# Nanobody Design Against a Glutaredoxin Family Protein

Target, a glutaredoxin family protein from Gammaproteobacteria: MTREREPSMTTRLIVYERLGCHLCEDMVATLAEWREELDIAIERVDVDRSKELAQRYGLRVPVLVCGDREICHFFLDLEALREVLNESESRKR

Starting nanobody, numbered sequentially along the chain: EVQLVESGGGLVQTGDSLRLSCAASGSLARYPLVAWFRQAPGKQRELVARVDDRGAADYADFAKVRFTISRDTAKQTVYLQMSSLRPEDTAVYYCAVFSPPAEYWGQGTQVTVSS

The predicted pose of the binder on its target:
């Protein structure tokens, strides 16, 4: 049974990824395991949809971003993610 | 836990080729990502090429046509084949392997390309 959430509390994150990237698949899978605990929503963006994205992120995929801030790349850094989420929580006040 | 030793650098002329080697003291199969970086004097270290444990390789724009990364897990060695070298390729080249939270780096090998 899924729980209802208050929309204003969910933090939106972007994973820049590339098709065929198993490191990208691994990061997304781990984020999904933590989705409810951390109250996050994950948007997946294929960097090959534009030359600009491919140049900025392509070599470094997967890249986890919140707003304009890069949290980590290659592998999920849960501690860095938690730090960003704590800052986001503080700013809501 | 793994030691990485780069070799194959040196002084070459514009247009020359070099093959860099990175000998690992242990099993490369344990590292889902292996990469070459370079650092020119006064510049930040930059990623040149990466290869994952399924053999998928990606390259920086300056390297896409001219460089090839490979790993030989039987020989525990990572290679960077460089061709059509230019003076702007002059840098210390570093081999690195990644298996979070661990990352291991070699001491680097100097590549100098004269005009």
């Amino acid at each position: 049974m899924t729980r209802e959430r208050e929309p204003s509390m969910t933090t939106r994150l972007i994973v820049y990824e590339r098709l065929g990237c198993h490191l990208c698949e691994d990061m997304v899978a781990t984020l999904a395991e933590w989705r409810e605990e951390l109250d996050i929503a994950i948007e997946r963006v294929d960097v090959d949809r534009s030359k600009e994205l491919a140049q900025r992120y392509g070599l470094r995929v997967p890249v986890l971003v919140c707003g304009d801030r890069e949290i980590c790349h290659f592998f999920l850094d849960l501690e860095a993610l938690r730090e960003v989420l704590n800052e986001s929580e503080s700013r809501k006040r | 836990e793994v030691q990485l030793v780069e070799s194959g650098g040196g002084l070459v002329q514009t247009g020359d080729s070099l093959r860099l080697s990175c000998a690992a003291s242990g099993s490369l199969a344990r590292y889902p990502l292996v990469a070459w970086f370079r650092q020119a004097p006064g510049k930040q270290r930059e990623l040149v090429a990466r290869v994952d444990d399924r053999g998928a390789a990606d390259y920086a724009d300056f390297a896409k046509v001219r460089f090839t990364i490979s790993r030989d897990t039987a020989k525990q060695t990572v290679y960077l084949q460089m061709s059509s070298l230019r003076p702007e390729d002059t840098a210390v080249y570093y081999c690195a392997v990644f298996s979070p939270p661990a990352e291991y780096w070699g001491q680097g090998t100097q590549v100098t390309v004269s005009s």

Every structure and effect described here was predicted, and none rests on a binding measurement.

## Step 1: p.Asp53Arg and p.Asp58Ser

In the nanobody's CDR2, Asp53 hydrogen-bonded to target His22, and Asp58 formed a salt bridge with target Arg18. Replacing both was expected to reduce affinity. No reliable binding mode emerged, and either change could have been responsible. The starting design remained the parent, the best design so far.

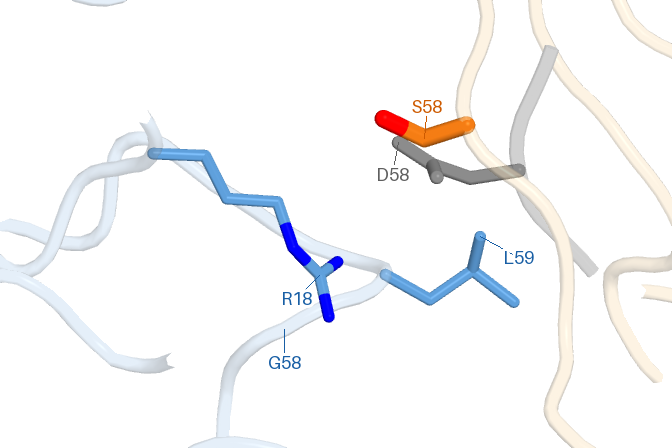
The p.Asp58Ser change near target Arg18 and Leu59, with the old side chain gray, the new one orange and target residues blue. Dashes in these pictures mark polar contacts in a single prediction; only those that persist from model to model count as bonds in the text.

## Step 2: p.Pro32Tyr and p.Leu33Ile

In CDR1, Pro32 lay against target Phe75, while Leu33 touched target Leu23, Phe74 and Phe75. Lower affinity was expected of this pair, which could not be placed with confidence. A large ring or a β-branched side chain may have fitted this hydrophobic patch poorly.

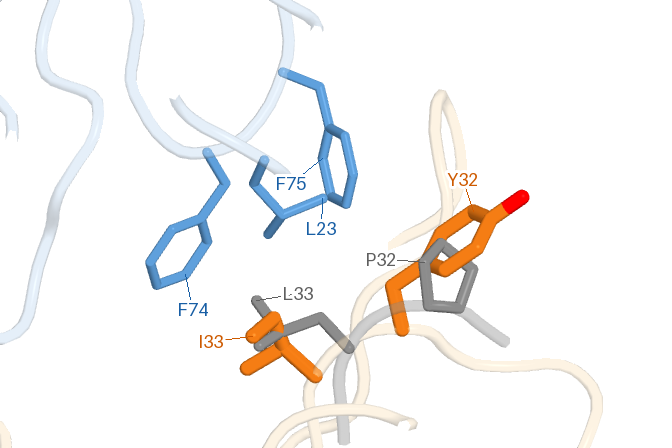
The p.Pro32Tyr and p.Leu33Ile changes beside target Leu23, Phe74 and Phe75.

## Step 3: p.Leu33Phe and p.Pro100Phe

Phenylalanines replaced Leu33 and CDR3's Pro100, both neighbors of target Phe75. They were expected to reduce affinity sharply. The binding mode became uncertain, perhaps because one or both rings crowded the patch.

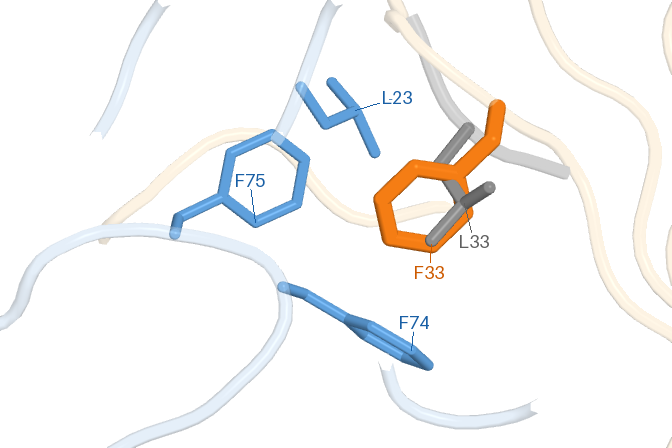
The p.Leu33Phe change, overlaid on the parent's pose, near target Leu23, Phe74 and Phe75.

## Step 4: p.Leu33Gln and p.Arg50Ile

Leu33 sat on the hydrophobic patch, while CDR2's Arg50 hydrogen-bonded to the backbone of target Leu59 and Val61 and rested against target Leu59 and Phe74. Together, the changes were expected to reduce affinity. No dependable complex formed. Glutamine brought polarity to a nonpolar surface and isoleucine removed hydrogen-bond donors, so either was a plausible cause.

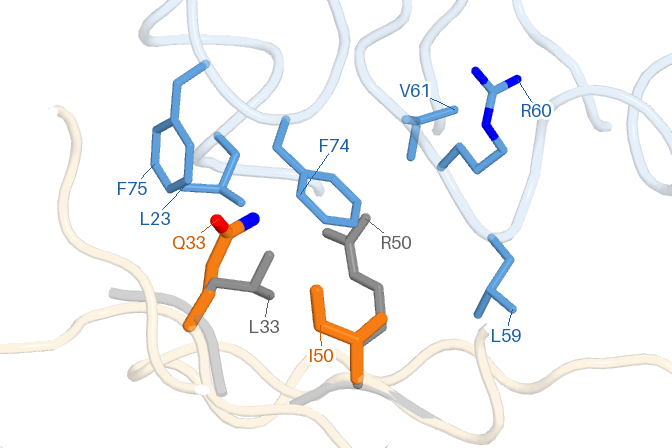
The p.Leu33Gln and p.Arg50Ile changes, overlaid on the parent's pose, near target Leu23, Leu59, Val61 and Phe74.

## Step 5: p.Arg50Trp and p.Pro100Ser

This step replaced the backbone-binding Arg50 along with Pro100, which contacted target Phe75. A large loss of affinity was expected. The model settled on no clear orientation. Tryptophan probably could not reproduce arginine's hydrogen bonds, though serine may also have loosened CDR3.

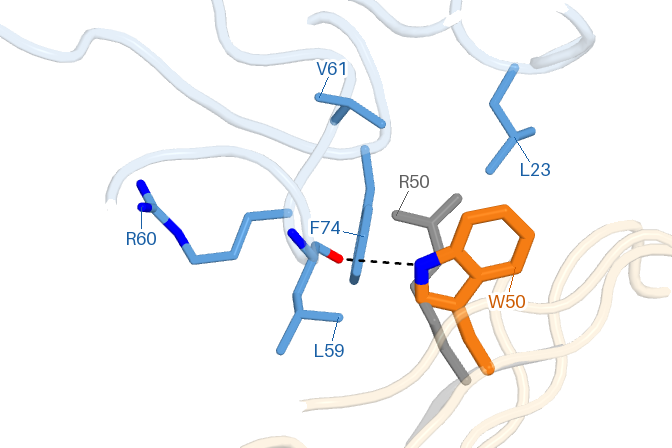
The p.Arg50Trp change beside target Leu59, Val61 and Phe74.

## Step 6: p.Arg50Phe

Here Arg50, the partner of target Leu59 and Val61, was replaced alone. The change was expected to reduce affinity greatly, and left no trustworthy pose. Phenylalanine can pack but has no side-chain donors, suggesting that hydrophobic contact could not substitute for bonds to the target backbone.

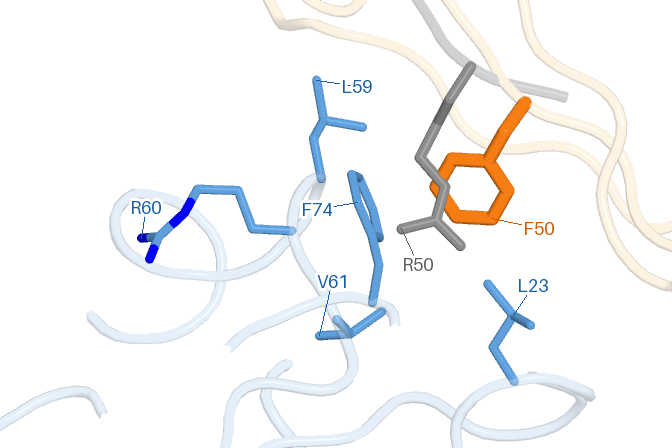
The p.Arg50Phe change beside target Leu59, Val61 and Phe74.

## Step 7: p.Asp58Tyr

Tyrosine replaced Asp58, the salt-bridge partner of Arg18 in a target loop. Affinity was expected to fall. The variant had no well-defined placement, possibly because a broad, rigid ring did not suit this site.

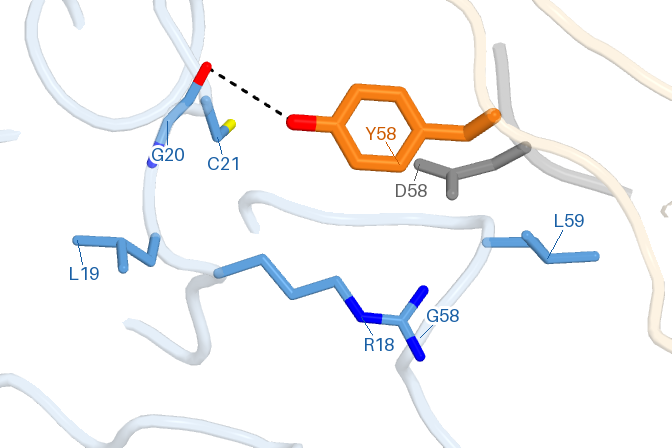
The p.Asp58Tyr change near target Arg18, Cys21 and Leu59.

## Step 8: p.Asp58Met

The same Asp58, paired with target Arg18, became methionine. This change was expected to enhance affinity greatly, and the variant became the parent. Met58 nestled against target Arg18, Cys21 and Val61. Its flexible, nonpolar chain probably followed this surface better than tyrosine, repaying the loss of a salt bridge.

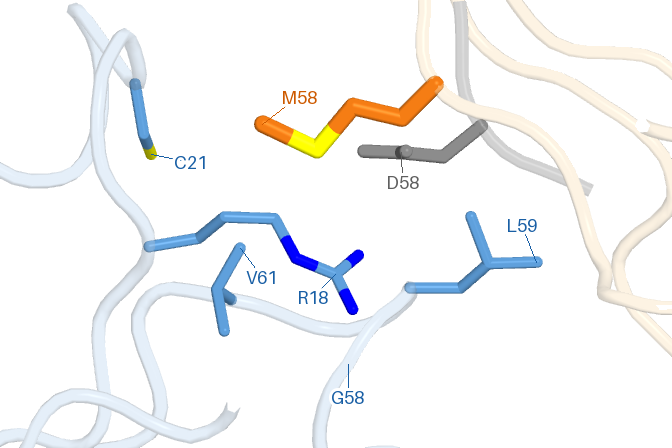
The p.Asp58Met change beside target Arg18, Cys21 and Val61.

## Step 9: p.Pro101Leu

Pro101 in CDR3 made no lasting contact with the target. Leucine was expected to enhance affinity and was carried forward. It made no stable contact either, but other nanobody residues shifted. At target His22, Asp52 gained packing and Asp53 regained a hydrogen bond, while Arg54 lost one. Leu33 and Phe98 lost contact with target Phe75. These exchanges did not clearly explain the gain.

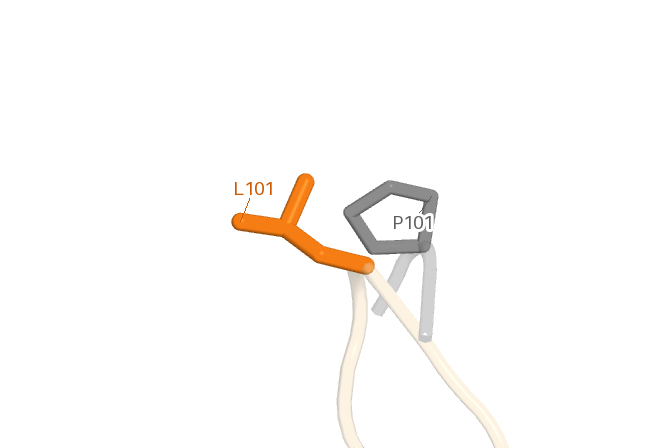
The p.Pro101Leu change, with no target residue close enough to draw.

## Step 10: p.Asp53Ser

Asp53 hydrogen-bonded to His22 on a target helix. Serine was expected to reduce affinity substantially. Ser53 held no consistent contact, although the nanobody's Arg54 gained a salt bridge with target Asp26. Losing a hydrogen bond to His22 without a replacement may have outweighed that gain.

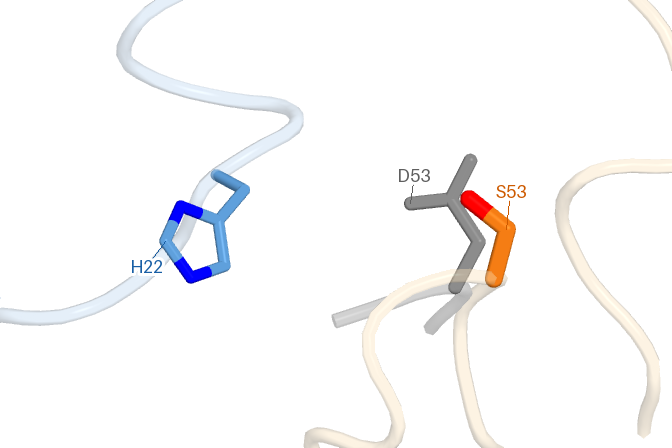
The p.Asp53Ser change near target His22.

## Step 11: p.Pro100Ile

Pro100 rested on target Phe75. With isoleucine, expected affinity was essentially unchanged, so the parent was kept. Ile100 preserved the contact and the nanobody's Phe98 also reached Phe75, suggesting that another aliphatic side chain served equally well.

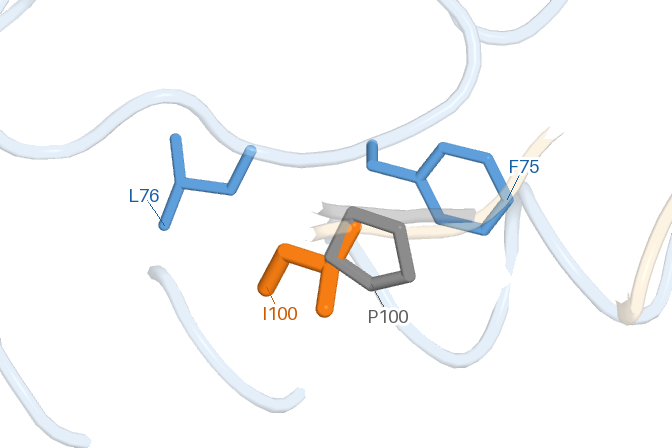
The p.Pro100Ile change beside target Phe75 and Leu76.

## Step 12: p.Asp53Thr and p.Phe98Leu

Asp53 bonded to target His22, and CDR3's Phe98 lay against target Phe74. The double change was expected to reduce affinity severely. No convincing complex remained. Loss of the hydrogen bond, the aromatic contact or both may have been responsible.

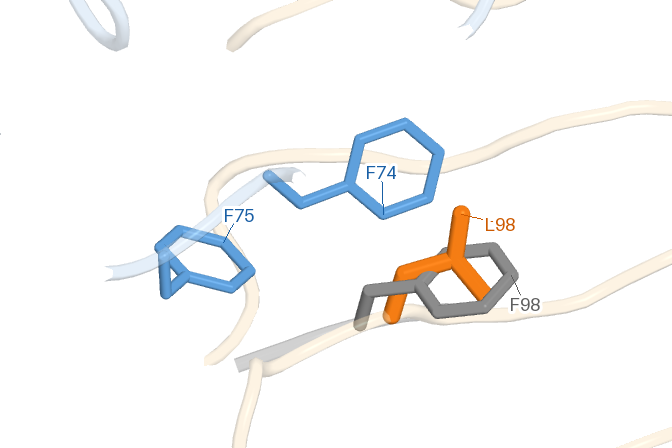
The p.Phe98Leu change, overlaid on the parent's pose, near target Phe74 and Phe75.

## Step 13: p.Leu33Trp

In this parent, Leu33 touched target Leu23 and Phe74. Much lower affinity was expected with tryptophan. The nanobody could not be positioned reliably, probably because the indole was too large for the space leucine filled.

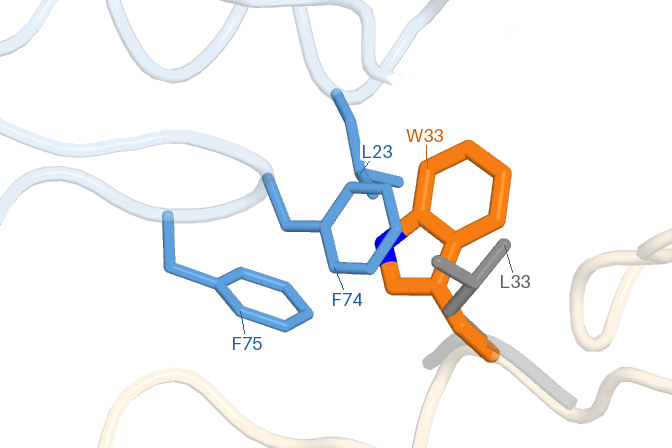
The p.Leu33Trp change, overlaid on the parent's pose, near target Leu23, Phe74 and Phe75.

## Step 14: p.Leu33Met and p.Asp52Thr

Leu33 contacted target Leu23 and Phe74, while CDR2's Asp52 leaned on target His22. The pair was expected to reduce affinity markedly. The nanobody adopted a different pose, with Met33 against target Leu78 and Thr52 lacking a regular partner. Either change may have destabilized the original arrangement.

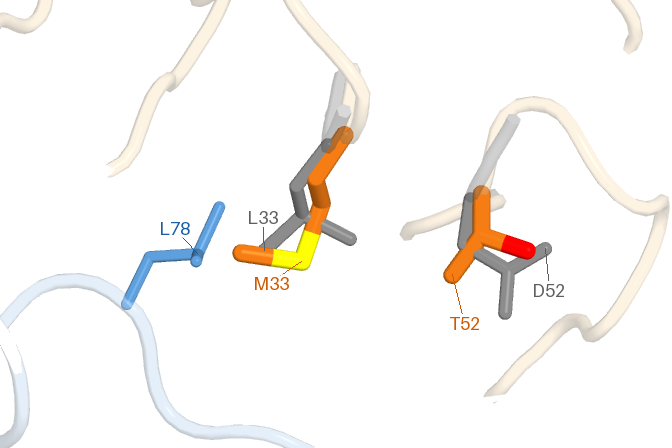
The p.Leu33Met and p.Asp52Thr changes near target Leu78, with the old binder overlaid on the new pose.

## Step 15: p.Ala102Gly

Ala102 in CDR3 had no persistent target contact. Glycine was expected to leave affinity about the same and was not retained. It too made no lasting contact, though the nanobody's Phe98 reached target Phe75. The lost methyl group apparently mattered little.

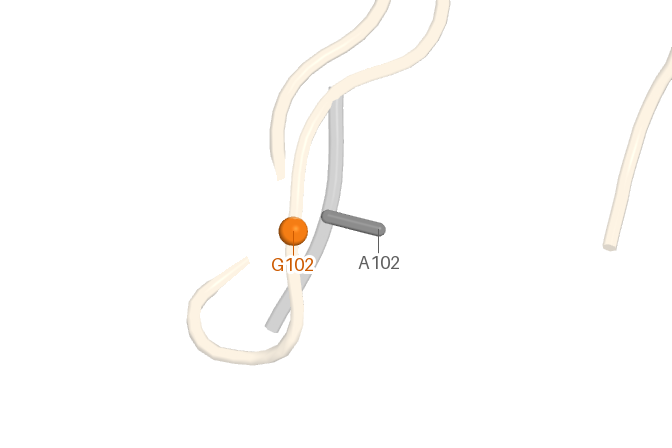
The p.Ala102Gly change, with no target residue close enough to draw.

## Step 16: p.Asp52Tyr and p.Phe98Val

Asp52 touched target His22, and Phe98 touched target Phe74. Changing both was expected to cause a steep drop in affinity. The binding mode was unresolved. Tyrosine may have crowded the histidine, or valine may have been too short to reach Phe74.

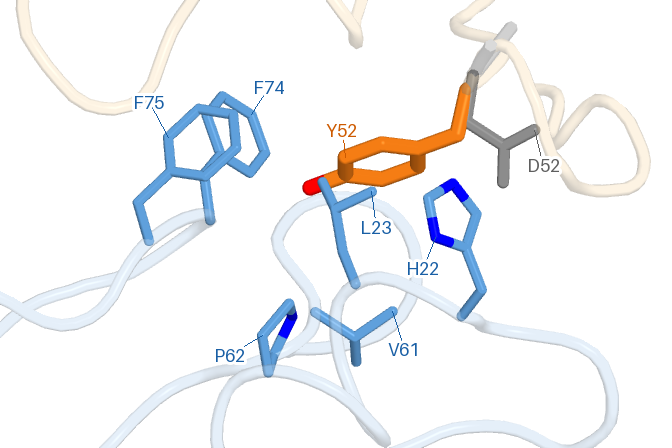
The p.Asp52Tyr change, overlaid on the parent's pose, near target His22, Leu23 and Phe74.

## Step 17: p.Pro32Gly

Pro32 sat against target Phe75. No appreciable change in affinity was expected with glycine, and the parent stayed. Gly32 only grazed target Leu23 and Phe75. Meanwhile, the nanobody's Asp52 took over from Asp53 in hydrogen-bonding to target His22, and Arg54 paired with target Asp26, perhaps offsetting the lost packing.

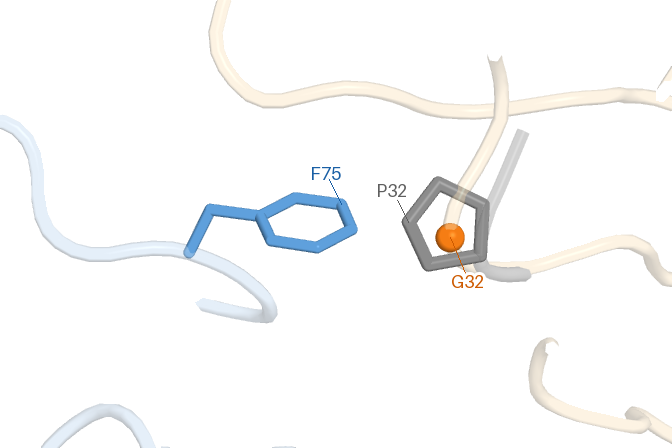
The p.Pro32Gly change near target Phe75.

## Step 18: p.Asp53Asn and p.Ser99Arg

Asp53 hydrogen-bonded to target His22, while CDR3's Ser99 brushed target Phe75. Together, these changes were expected to enhance affinity, and both were kept. Asn53 had no stable contact and Arg99 only skimmed Phe75. However, the nanobody's Asp52 hydrogen-bonded to His22, and Arg54 formed a salt bridge with target Asp26. Unlike in step 10, the histidine gained a replacement bond, which may have helped. Step 17 showed the same rearrangement without benefit, so the explanation was incomplete, and neither change could be credited alone.

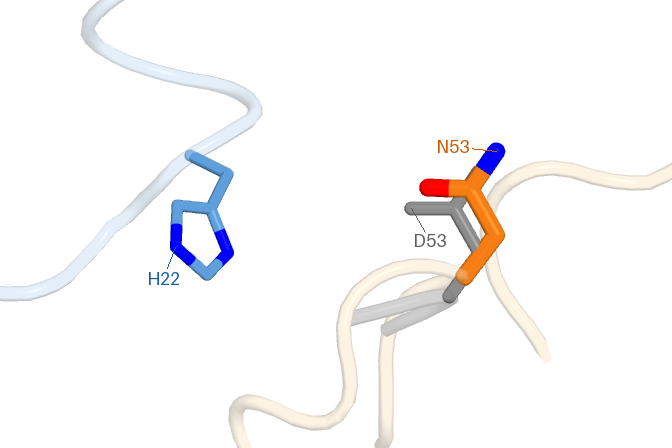
The p.Asp53Asn change near target His22.

## The final design and what the target favored

The best design overall: EVQLVESGGGLVQTGDSLRLSCAASGSLARYPLVAWFRQAPGKQRELVARVDNRGAAMYADFAKVRFTISRDTAKQTVYLQMSSLRPEDTAVYYCAVFRPLAEYWGQGTQVTVSS

It carried p.Asp53Asn, p.Asp58Met, p.Ser99Arg and p.Pro101Leu. Its interface was modelled with confidence, now with Leu101 against target Asp77, and its expected affinity was far above that of the starting design.

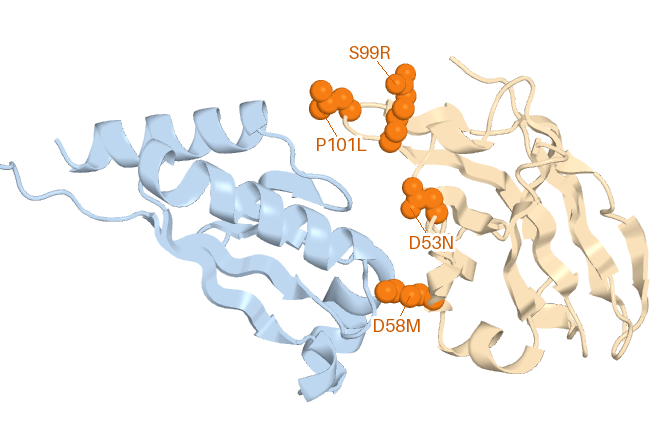
The final complex, with the target pale blue, the nanobody pale orange and side chains that differ from the start as orange spheres.

The predictions favored arginine at nanobody position 50, bonding to the backbone of target Leu59 and Val61. The framework's Leu47 also touched Leu59 but was never varied. At position 58, flexible, nonpolar methionine against target Arg18, Cys21 and Val61 gave the largest predicted gain, whereas tyrosine was disfavored.

The target's Leu23, Phe74 and Phe75 appeared to want closely fitted hydrophobic partners: leucine at nanobody position 33, proline or isoleucine at 100, and probably phenylalanine at 98, which was varied only in pairs. Position 32 tolerated glycine. Target His22 seemed to need a hydrogen-bond partner, supplied by aspartate at nanobody position 52 or 53, and the final design's Arg54 paired with target Asp26.

The predictions argued against replacing the nanobody's Arg50 with a hydrophobic residue, putting a bulky ring at position 33, or removing the hydrogen bond to target His22 without supplying another.